# Fitting a nanobody to a STAS domain

The starting design is a nanobody that lies across helices and neighbouring loops of a STAS domain protein from Methanoregulaceae. Every structure and outcome described here is a computational prediction, not a measurement.

Target sequence: MELQCENRGEIRVVRVSGRIDSSNADEFSRDIRRVITGGSRQLLLDFAGVPYINSAGLRAVLVAAKSLKMPGDRCVICGLSPEVKEIFELAGFMNILRTYPSVDDAITHW

Starting nanobody: QVKLEESGGGSVQTGGSLRLTCAASGRTSNIAVMGWFRQAPGKEREFVSGIILDFGYTGYADSVKGRFTISRDNAKNTVDLQMNSLKPEDTAIYYCAARESLSSSDGGTYKTYWGQGTQVTVSS

Structure prediction before any mutation:
């Protein structure tokens, strides 16, 4: 699992590649927290390269979303595969996170 | 394989309460999330509530938040939905769903398991 970060204006785009499982979920959580504590208030998580996420990975996403709770903060996800999207839907994450098909779609509708 | 059985459905008056139970049996150790969807006649199936079994996070659709409570019983492998302050618009078939967090044994596709559904009818 690898993270690649870039800025699109004020939006911090974090591209996640690979499986999020028990071997790396803590690292994933720490890396996302580091991006947020580094001052990013507009966070876009690009999951196009994520074929699998476990419960610990879901927890990390939830913590990230709740960390951006101030007015004007935003945490958005894009690129969810059908399989990962079903897990997000059943867990109720669609009620707390906006999702888009791609980075460009998310930025266009920011 | 995982099998889901719903119970607790029925008819009540507006303002009444019902408790639905979903019992999971079979190879349940790989289930990460369980929850409820509902489908009214002529409408699309919609999310109602879910729970992440590992750490107990609960999610709710806005239309039921504050009225419905999802809970789990690890010893019985059950998930309950307590439905209070029921309204006629809550009338639907309620389906239990369970989602695996690991690759399926049949080729790497994750499986979602569904119950047969239980009817809830709320009269005015």
């Amino acid at each position: 699992m690898e993270l690649q970060c870039e800025n699109r204006g004020e939006i911090r785009v974090v591209r996640v590649s690979g499986r999020i499982d028990s071997s790396n979920a803590d690292e994933f959580s720490r890396d996302i927290r580091r991006v947020i504590t580094g001052g990013s208030r507009q966070l876009l998580l690009d999951f196009a390269g994520v074929p699998y996420i476990n419960s610990a990975g879901l927890r990390a996403v939830l913590v990230a979303a709740k960390s951006l709770k101030m007015p004007g903060d935003r945490c958005v996800i894009c690129g969810l595969s059908p399989e990962v999207k079903e897990i997000f839907e059943l867990a109720g994450f669609m009620n707390i996170l906006r999702t888009y098909p791609s980075v460009d779609d998310a930025i266009t509708h920011w | 394989q995982v099998k889901l059985e719903e119970s607790g459905g029925g008819s009540v008056q507006t303002g009444g309460s019902l408790r639905l139970t979903c019992a999971a049996s079979g190879r349940t150790s790989n289930i990460a999330v369980m929850g409820w969807f509902r489908q009214a006649p002529g409408k699309e199936r919609e999310f109602v509530s879910g729970i992440i079994l590992d750490f107990g996070y609960t999610g709710y659709a806005d239309s039921v938040k504050g009225r419905f409570t999802i809970s789990r019983d690890n010893a019985k492998n059950t998930v309950d939905l307590q439905m209070n302050s029921l309204k006629p618009e809550d009338t639907a078939i309620y389906y239990c769903a369970a989602r695996e967090s690991l690759s399926s044994s049949d080729g790497g596709t994750y499986k979602t398991y569904w119950g047969q559904g239980t009817q809830v009818t709320v009269s005015s």

Residues are numbered sequentially along each chain, not by an antibody scheme. The binder's Val33, Phe37, Phe47 and Ala97 gather around target Leu90. In its CDR2 loop, Ile52, Phe55 and Tyr57 cover target Leu58, Arg59, Leu62 and Phe93. In CDR3, Arg99 and Thr112 engage target Glu86, while Leu102 and Tyr110 rest on target Tyr52.

Each round mutates the parent sequence, meaning the best design so far.

## Around target Leu90

What does Ala97Gly do? Predicted affinity is lower. The binder's alanine sits against target Leu90, which glycine hardly reaches, and binder Phe47 also loses touch with that leucine. Even a methyl group seems to be useful filling here.

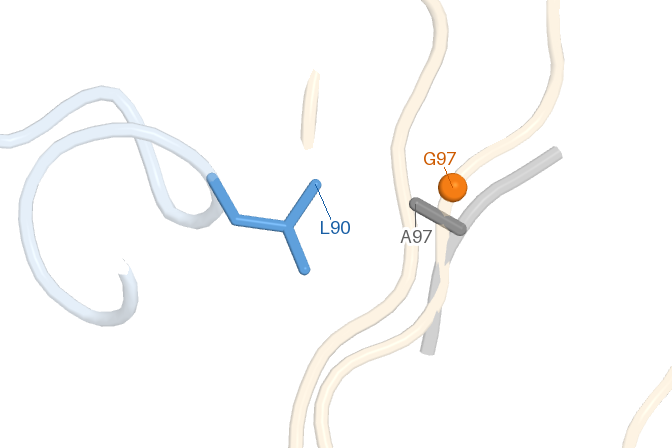
Ala97Gly beside target Leu90, with the old side chain in gray, the new in orange and the target in blue. Only one of the repeated predictions is pictured each time, with dashes for its possible hydrogen bonds; the text goes by what most predictions agree on, which may be fewer bonds.

How do Val33Ala, Ile52Val and Arg99Leu fare together? The modelled interface deteriorates. The smaller binder residues reach less far: position 33 loses target Ala91, and position 52 loses target Leu58 and Phe93. Binder Leu99 meets target Ile87 and Leu90 but cannot replace arginine's salt bridge to Glu86. Any of these losses could be responsible.

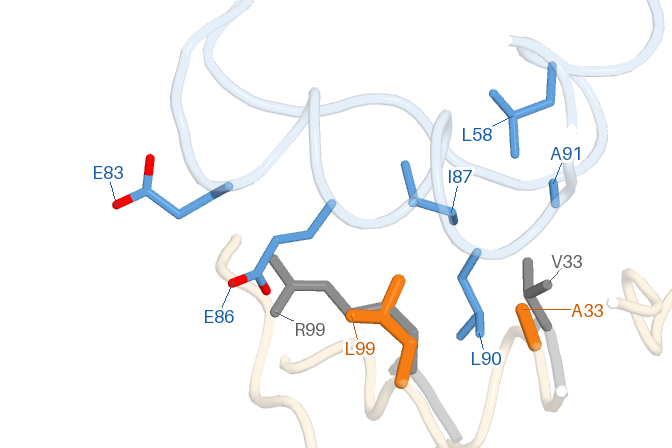
Arg99Leu and Val33Ala among target Leu58, Glu83, Glu86, Ile87, Leu90 and Ala91.

## CDR3 and the target's loops

Does Lys111Arg make a difference? Predicted binding is essentially unchanged, and the starting design remains the parent sequence. Neither positive side chain makes steady contact with the target, although binder Tyr110 gains a hydrogen bond to the backbone of target Ile53.

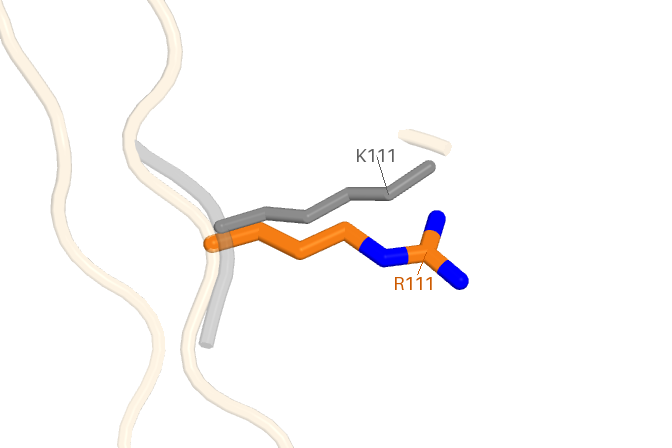
Lys111Arg, with no target residue close enough to draw.

What about Leu102Val, Gly108Pro and Lys111Arg in combination? Predicted affinity is higher, and all three are carried forward. Binder Val102 gives up leucine's contact with target Tyr52. Where glycine had no steady partner, however, Pro108 lies against target Arg19 and Tyr52 and makes a backbone hydrogen bond to Arg19. Binder Val33 and Tyr110 also pick up target Ile87. Proline may help by adding surface and stiffening the loop, though this round does not isolate it.

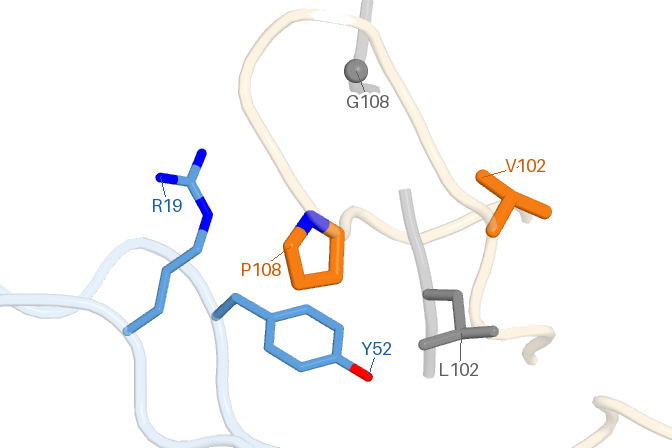
Gly108Pro and Leu102Val near target Arg19 and Tyr52, with the old binder laid onto the new pose.

What happens with Pro108Phe? The modelled interface improves, giving a new parent sequence. Phenylalanine loses proline's backbone hydrogen bond but still covers target Arg19 and Tyr52 and extends to Pro51. Nearby, binder Ser103 gains hydrogen bonds to target Arg19 and Asp21, and the backbone of binder Val102 replaces Ser101 in bonding to target Tyr52. The broad ring and the adjusted loop may both contribute.

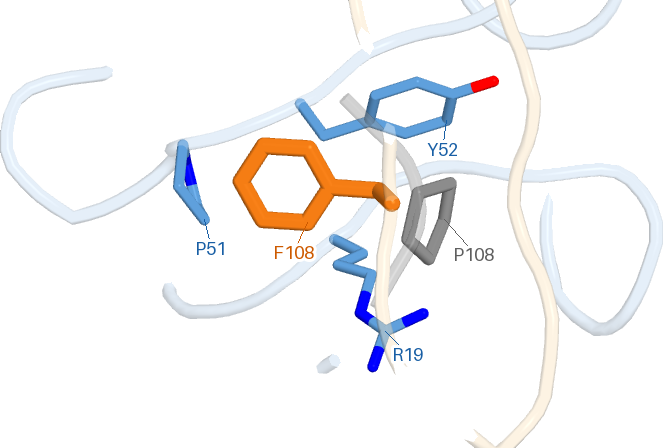
Pro108Phe beside target Arg19, Pro51 and Tyr52.

## CDR1, CDR2 and the target's helices

How does Ala32Leu play out? Predicted affinity stays about level, and the mutation is not kept. Alanine only grazes target Ser55 and Ile87, whereas leucine settles against both and against Leu58. But binder Val33 loses target Ile87, and binder Ser101 and Val102 lose contacts with target Tyr52, so the gains and losses may cancel.

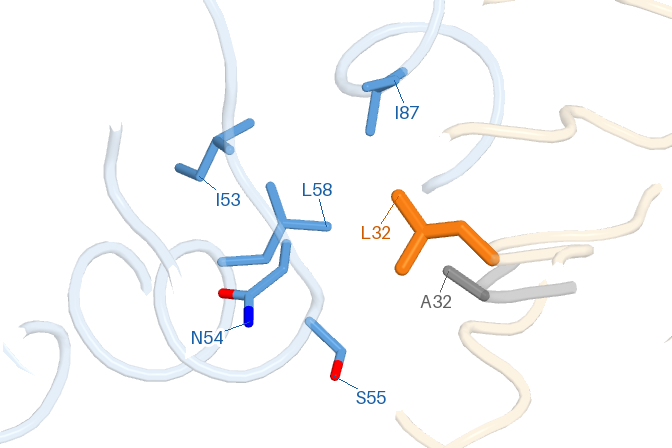
Ala32Leu among target Ile53, Asn54, Ser55, Leu58 and Ile87.

What follows from Gly35Glu, Ile52Ser and Tyr110Gly? Predicted binding is sharply reduced. The variant cannot be placed reliably on the target, so only the old contacts offer clues. Binder Ile52 covered target Leu58, Ala91 and Phe93, and binder Tyr110 spanned target Tyr52, Glu83, Val84 and Ile87. The mutations strip away that packing surface and may push a charge toward target Leu90, but their effects cannot be separated.

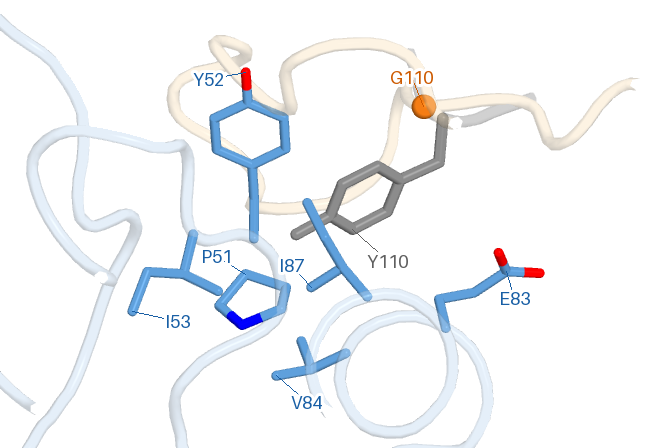
Tyr110Gly laid onto the earlier design's pose, near target Pro51, Tyr52, Ile53, Glu83, Val84 and Ile87.

And Tyr57Glu on its own? Predicted affinity is far lower. The binder's tyrosine lies on target Leu62 and Phe93, while glutamate keeps Leu62 and trades Phe93 for Arg59. Binder Ile52 also loses target Ala91, and binder Asp54 its hydrogen bond to target Ser55. A carboxylate is probably a poor cover for this hydrophobic patch, even with an arginine close by.

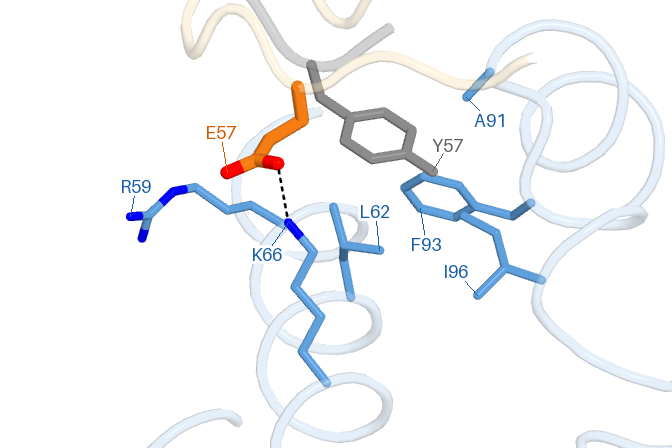
Tyr57Glu among target Arg59, Leu62, Lys66, Ala91, Phe93 and Ile96.

## CDR3 between target Arg19 and Glu86

What is the effect of Ser103Arg? It is expected to reduce affinity. The binder's serine hydrogen bonds to target Arg19 and Asp21, whereas arginine finds no lasting partner. Backbone bonds from binder Ser104 and Gly107 to target Arg19 disappear too. A long, positive side chain may be hard to accommodate beside another arginine.

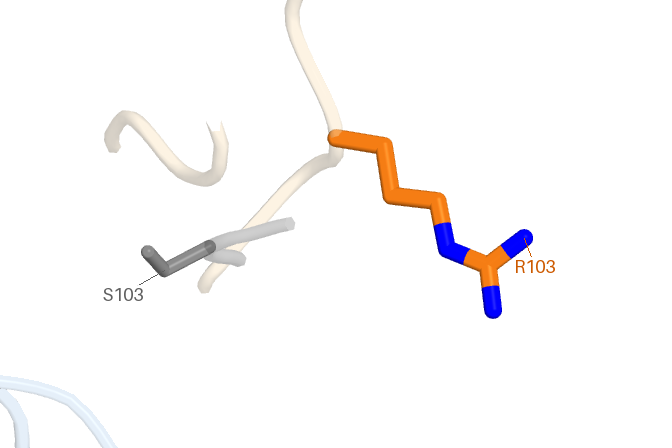
Ser103Arg, with the old binder laid onto the new pose and no target residue close enough to draw.

Where do Ala32Leu, Phe108Pro and Thr112Ser lead? Predicted binding is improved, and this becomes the parent sequence. Binder Leu32 now rests on target Asn54, binder Pro108 keeps target Arg19 and Tyr52 while releasing Pro51, and binder Ser112 preserves the hydrogen bond to target Glu86. Binder Ser101 also regains its bond to target Tyr52.

The contacts do not readily explain the gain. Ala32Leu alone was neutral and phenylalanine earlier outperformed proline, so the benefit may come from Thr112Ser or from the combination.

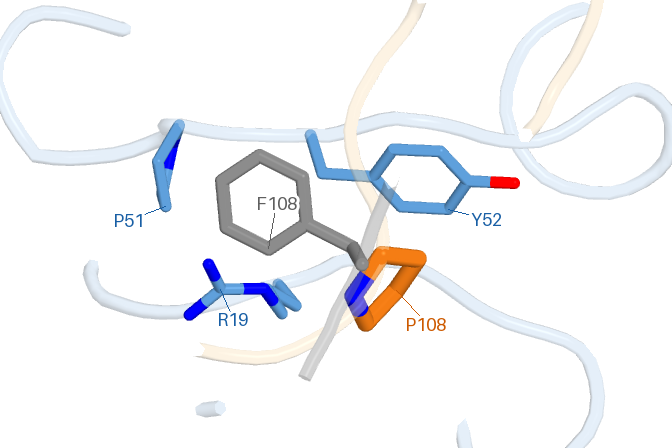
Phe108Pro beside target Arg19, Pro51 and Tyr52.

How does the design respond to Arg99Met, Asp106Thr and Gly107Ser? The modelled interface deteriorates. Methionine lies along target Glu86, Ile87 and Leu90 but forms no salt bridge. Binder position 106 loses its backbone bond to target Arg19, and binder positions 107 and 108 lose touch with that residue. Either the missing charge or the loosened loop could be the cause.

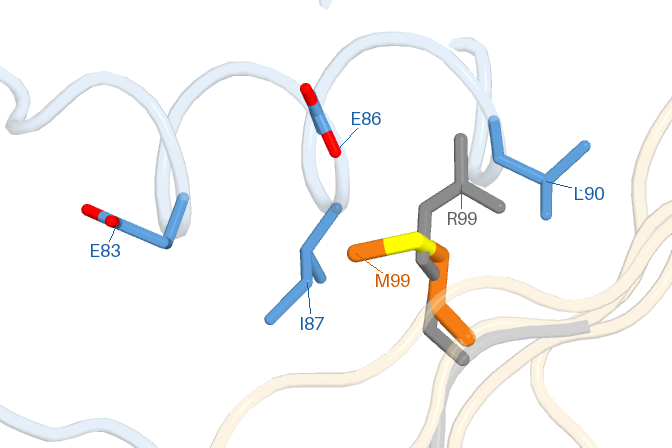
Arg99Met beside target Glu83, Glu86, Ile87 and Leu90.

What comes of Tyr110Leu? Predicted binding is about the same, so tyrosine stays. Leucine covers the same target residues, Tyr52, Glu83, Val84 and Ile87, without the hydrogen bond to the Ile53 backbone. Hydrophobic bulk therefore seems to matter more than the hydroxyl. Binder Arg99 also swaps its salt bridge with target Glu86 for a bond to that residue's backbone, suggesting the bridge itself is replaceable.

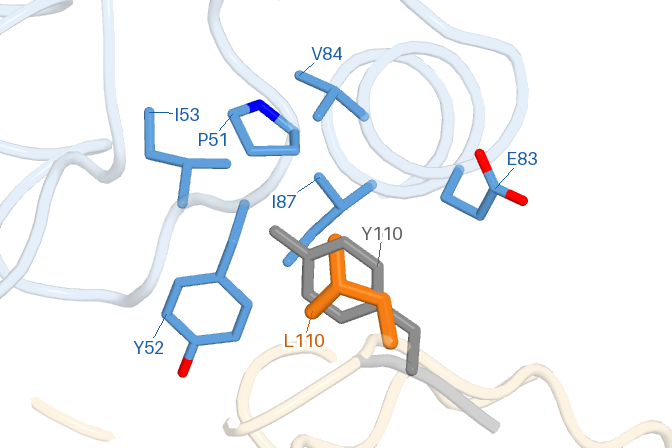
Tyr110Leu among target Pro51, Tyr52, Ile53, Glu83, Val84 and Ile87.

## Around target Ser55 and Ile87

How does Phe55Asp compare with the parent sequence? Predicted affinity is lower. The binder's phenylalanine leans on target Ser55 and Arg59, while aspartate forms a salt bridge with Arg59 and loses Ser55. The new charge pair apparently does not repay the lost ring surface, perhaps because charged groups must shed water to meet.

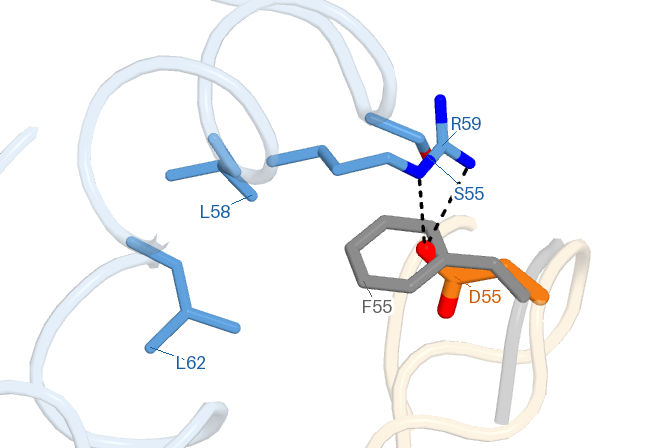
Phe55Asp beside target Ser55, Leu58, Arg59 and Leu62.

What do Phe55Pro, Ala97Val and Tyr110Arg do together? They are expected to reduce affinity greatly. No dependable model of the complex emerges, so any explanation is tentative. Proline removes the ring that lay on target Arg59, valine may crowd target Leu90, and arginine brings a charge to where tyrosine covered target Val84 and Ile87.

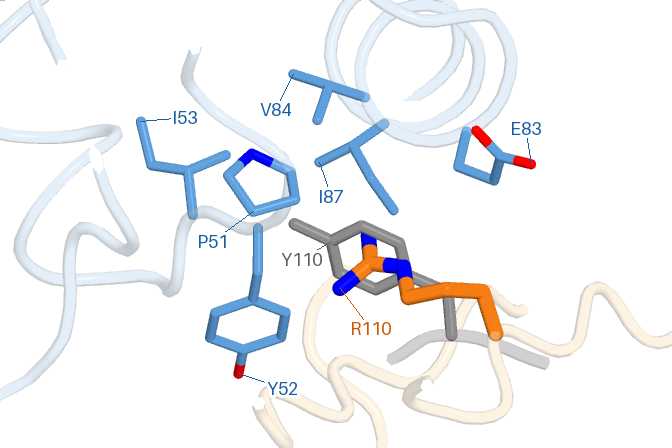
Tyr110Arg laid onto the earlier design's pose, near target Pro51, Tyr52, Ile53, Glu83, Val84 and Ile87.

What about Val33Ile, Pro108Gly and Thr109Ser? The modelled interface deteriorates severely. Binder Ile33 adds target Ile87 to valine's contacts with Leu90 and Ala91. Binder Gly108, however, only brushes target Arg19 and Tyr52, and binder positions 101 and 109 also lose contact with that tyrosine. A more flexible, less engaged CDR3 is a plausible cause, though crowding by isoleucine cannot be excluded.

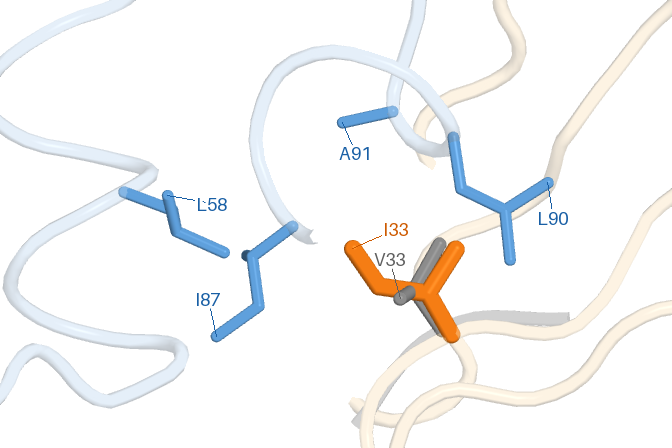
Val33Ile among target Leu58, Ile87, Leu90 and Ala91.

Does Asp54Asn shift the balance? Predicted affinity is little changed, and the parent sequence stands. The binder's new asparagine still touches target Ser55 but lacks aspartate's hydrogen bond, which suggests that bond contributes little.

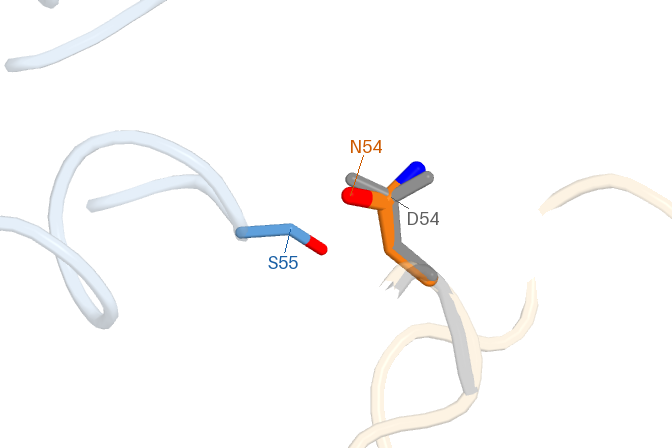
Asp54Asn beside target Ser55.

## The interface as a whole

The best design comes from the round combining Ala32Leu, Phe108Pro and Thr112Ser. Relative to the start it carries Ala32Leu, Leu102Val, Gly108Pro, Lys111Arg and Thr112Ser. Its predicted affinity is far higher, and its interface is modelled with confidence.

Final nanobody: QVKLEESGGGSVQTGGSLRLTCAASGRTSNILVMGWFRQAPGKEREFVSGIILDFGYTGYADSVKGRFTISRDNAKNTVDLQMNSLKPEDTAIYYCAARESVSSSDGPTYRSYWGQGTQVTVSS

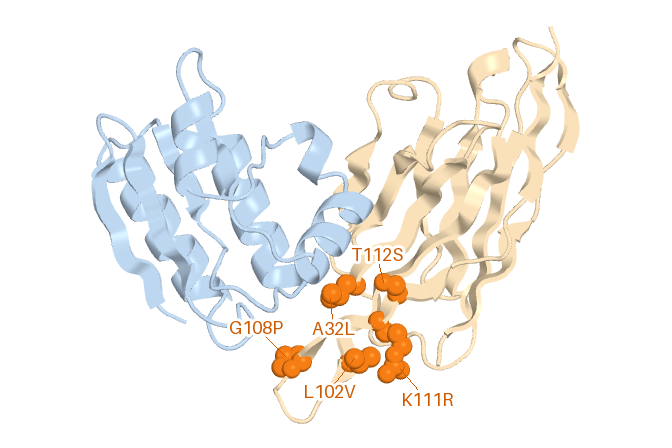
The final complex, with the target in pale blue, the binder in pale orange and side chains that differ from the start as orange spheres.

The predictions favor a hydrophobic cover for the target's helices. Binder Val33, Phe37, Phe47 and Ala97 surround target Leu90, and binder Ile52 reaches target Leu58 and Phe93. Aromatic rings are preferred to acids at binder positions 55 and 57, while position 110 accepts either tyrosine or leucine.

In CDR3, they favor keeping Arg99 and a small hydroxyl side chain at 112 facing target Glu86, proline or phenylalanine at 108 against target Arg19 and Tyr52, and serine over arginine at 103. The conservative swaps at binder positions 54 and 111 make little difference.

The clearest things to avoid are glutamate at binder position 57, aspartate at 55, glycine at 97 and arginine at 103. Combined mutations also argue, less directly, against shrinking binder Ile52, making 99 nonpolar, putting glycine at 108, or putting glycine or arginine at 110.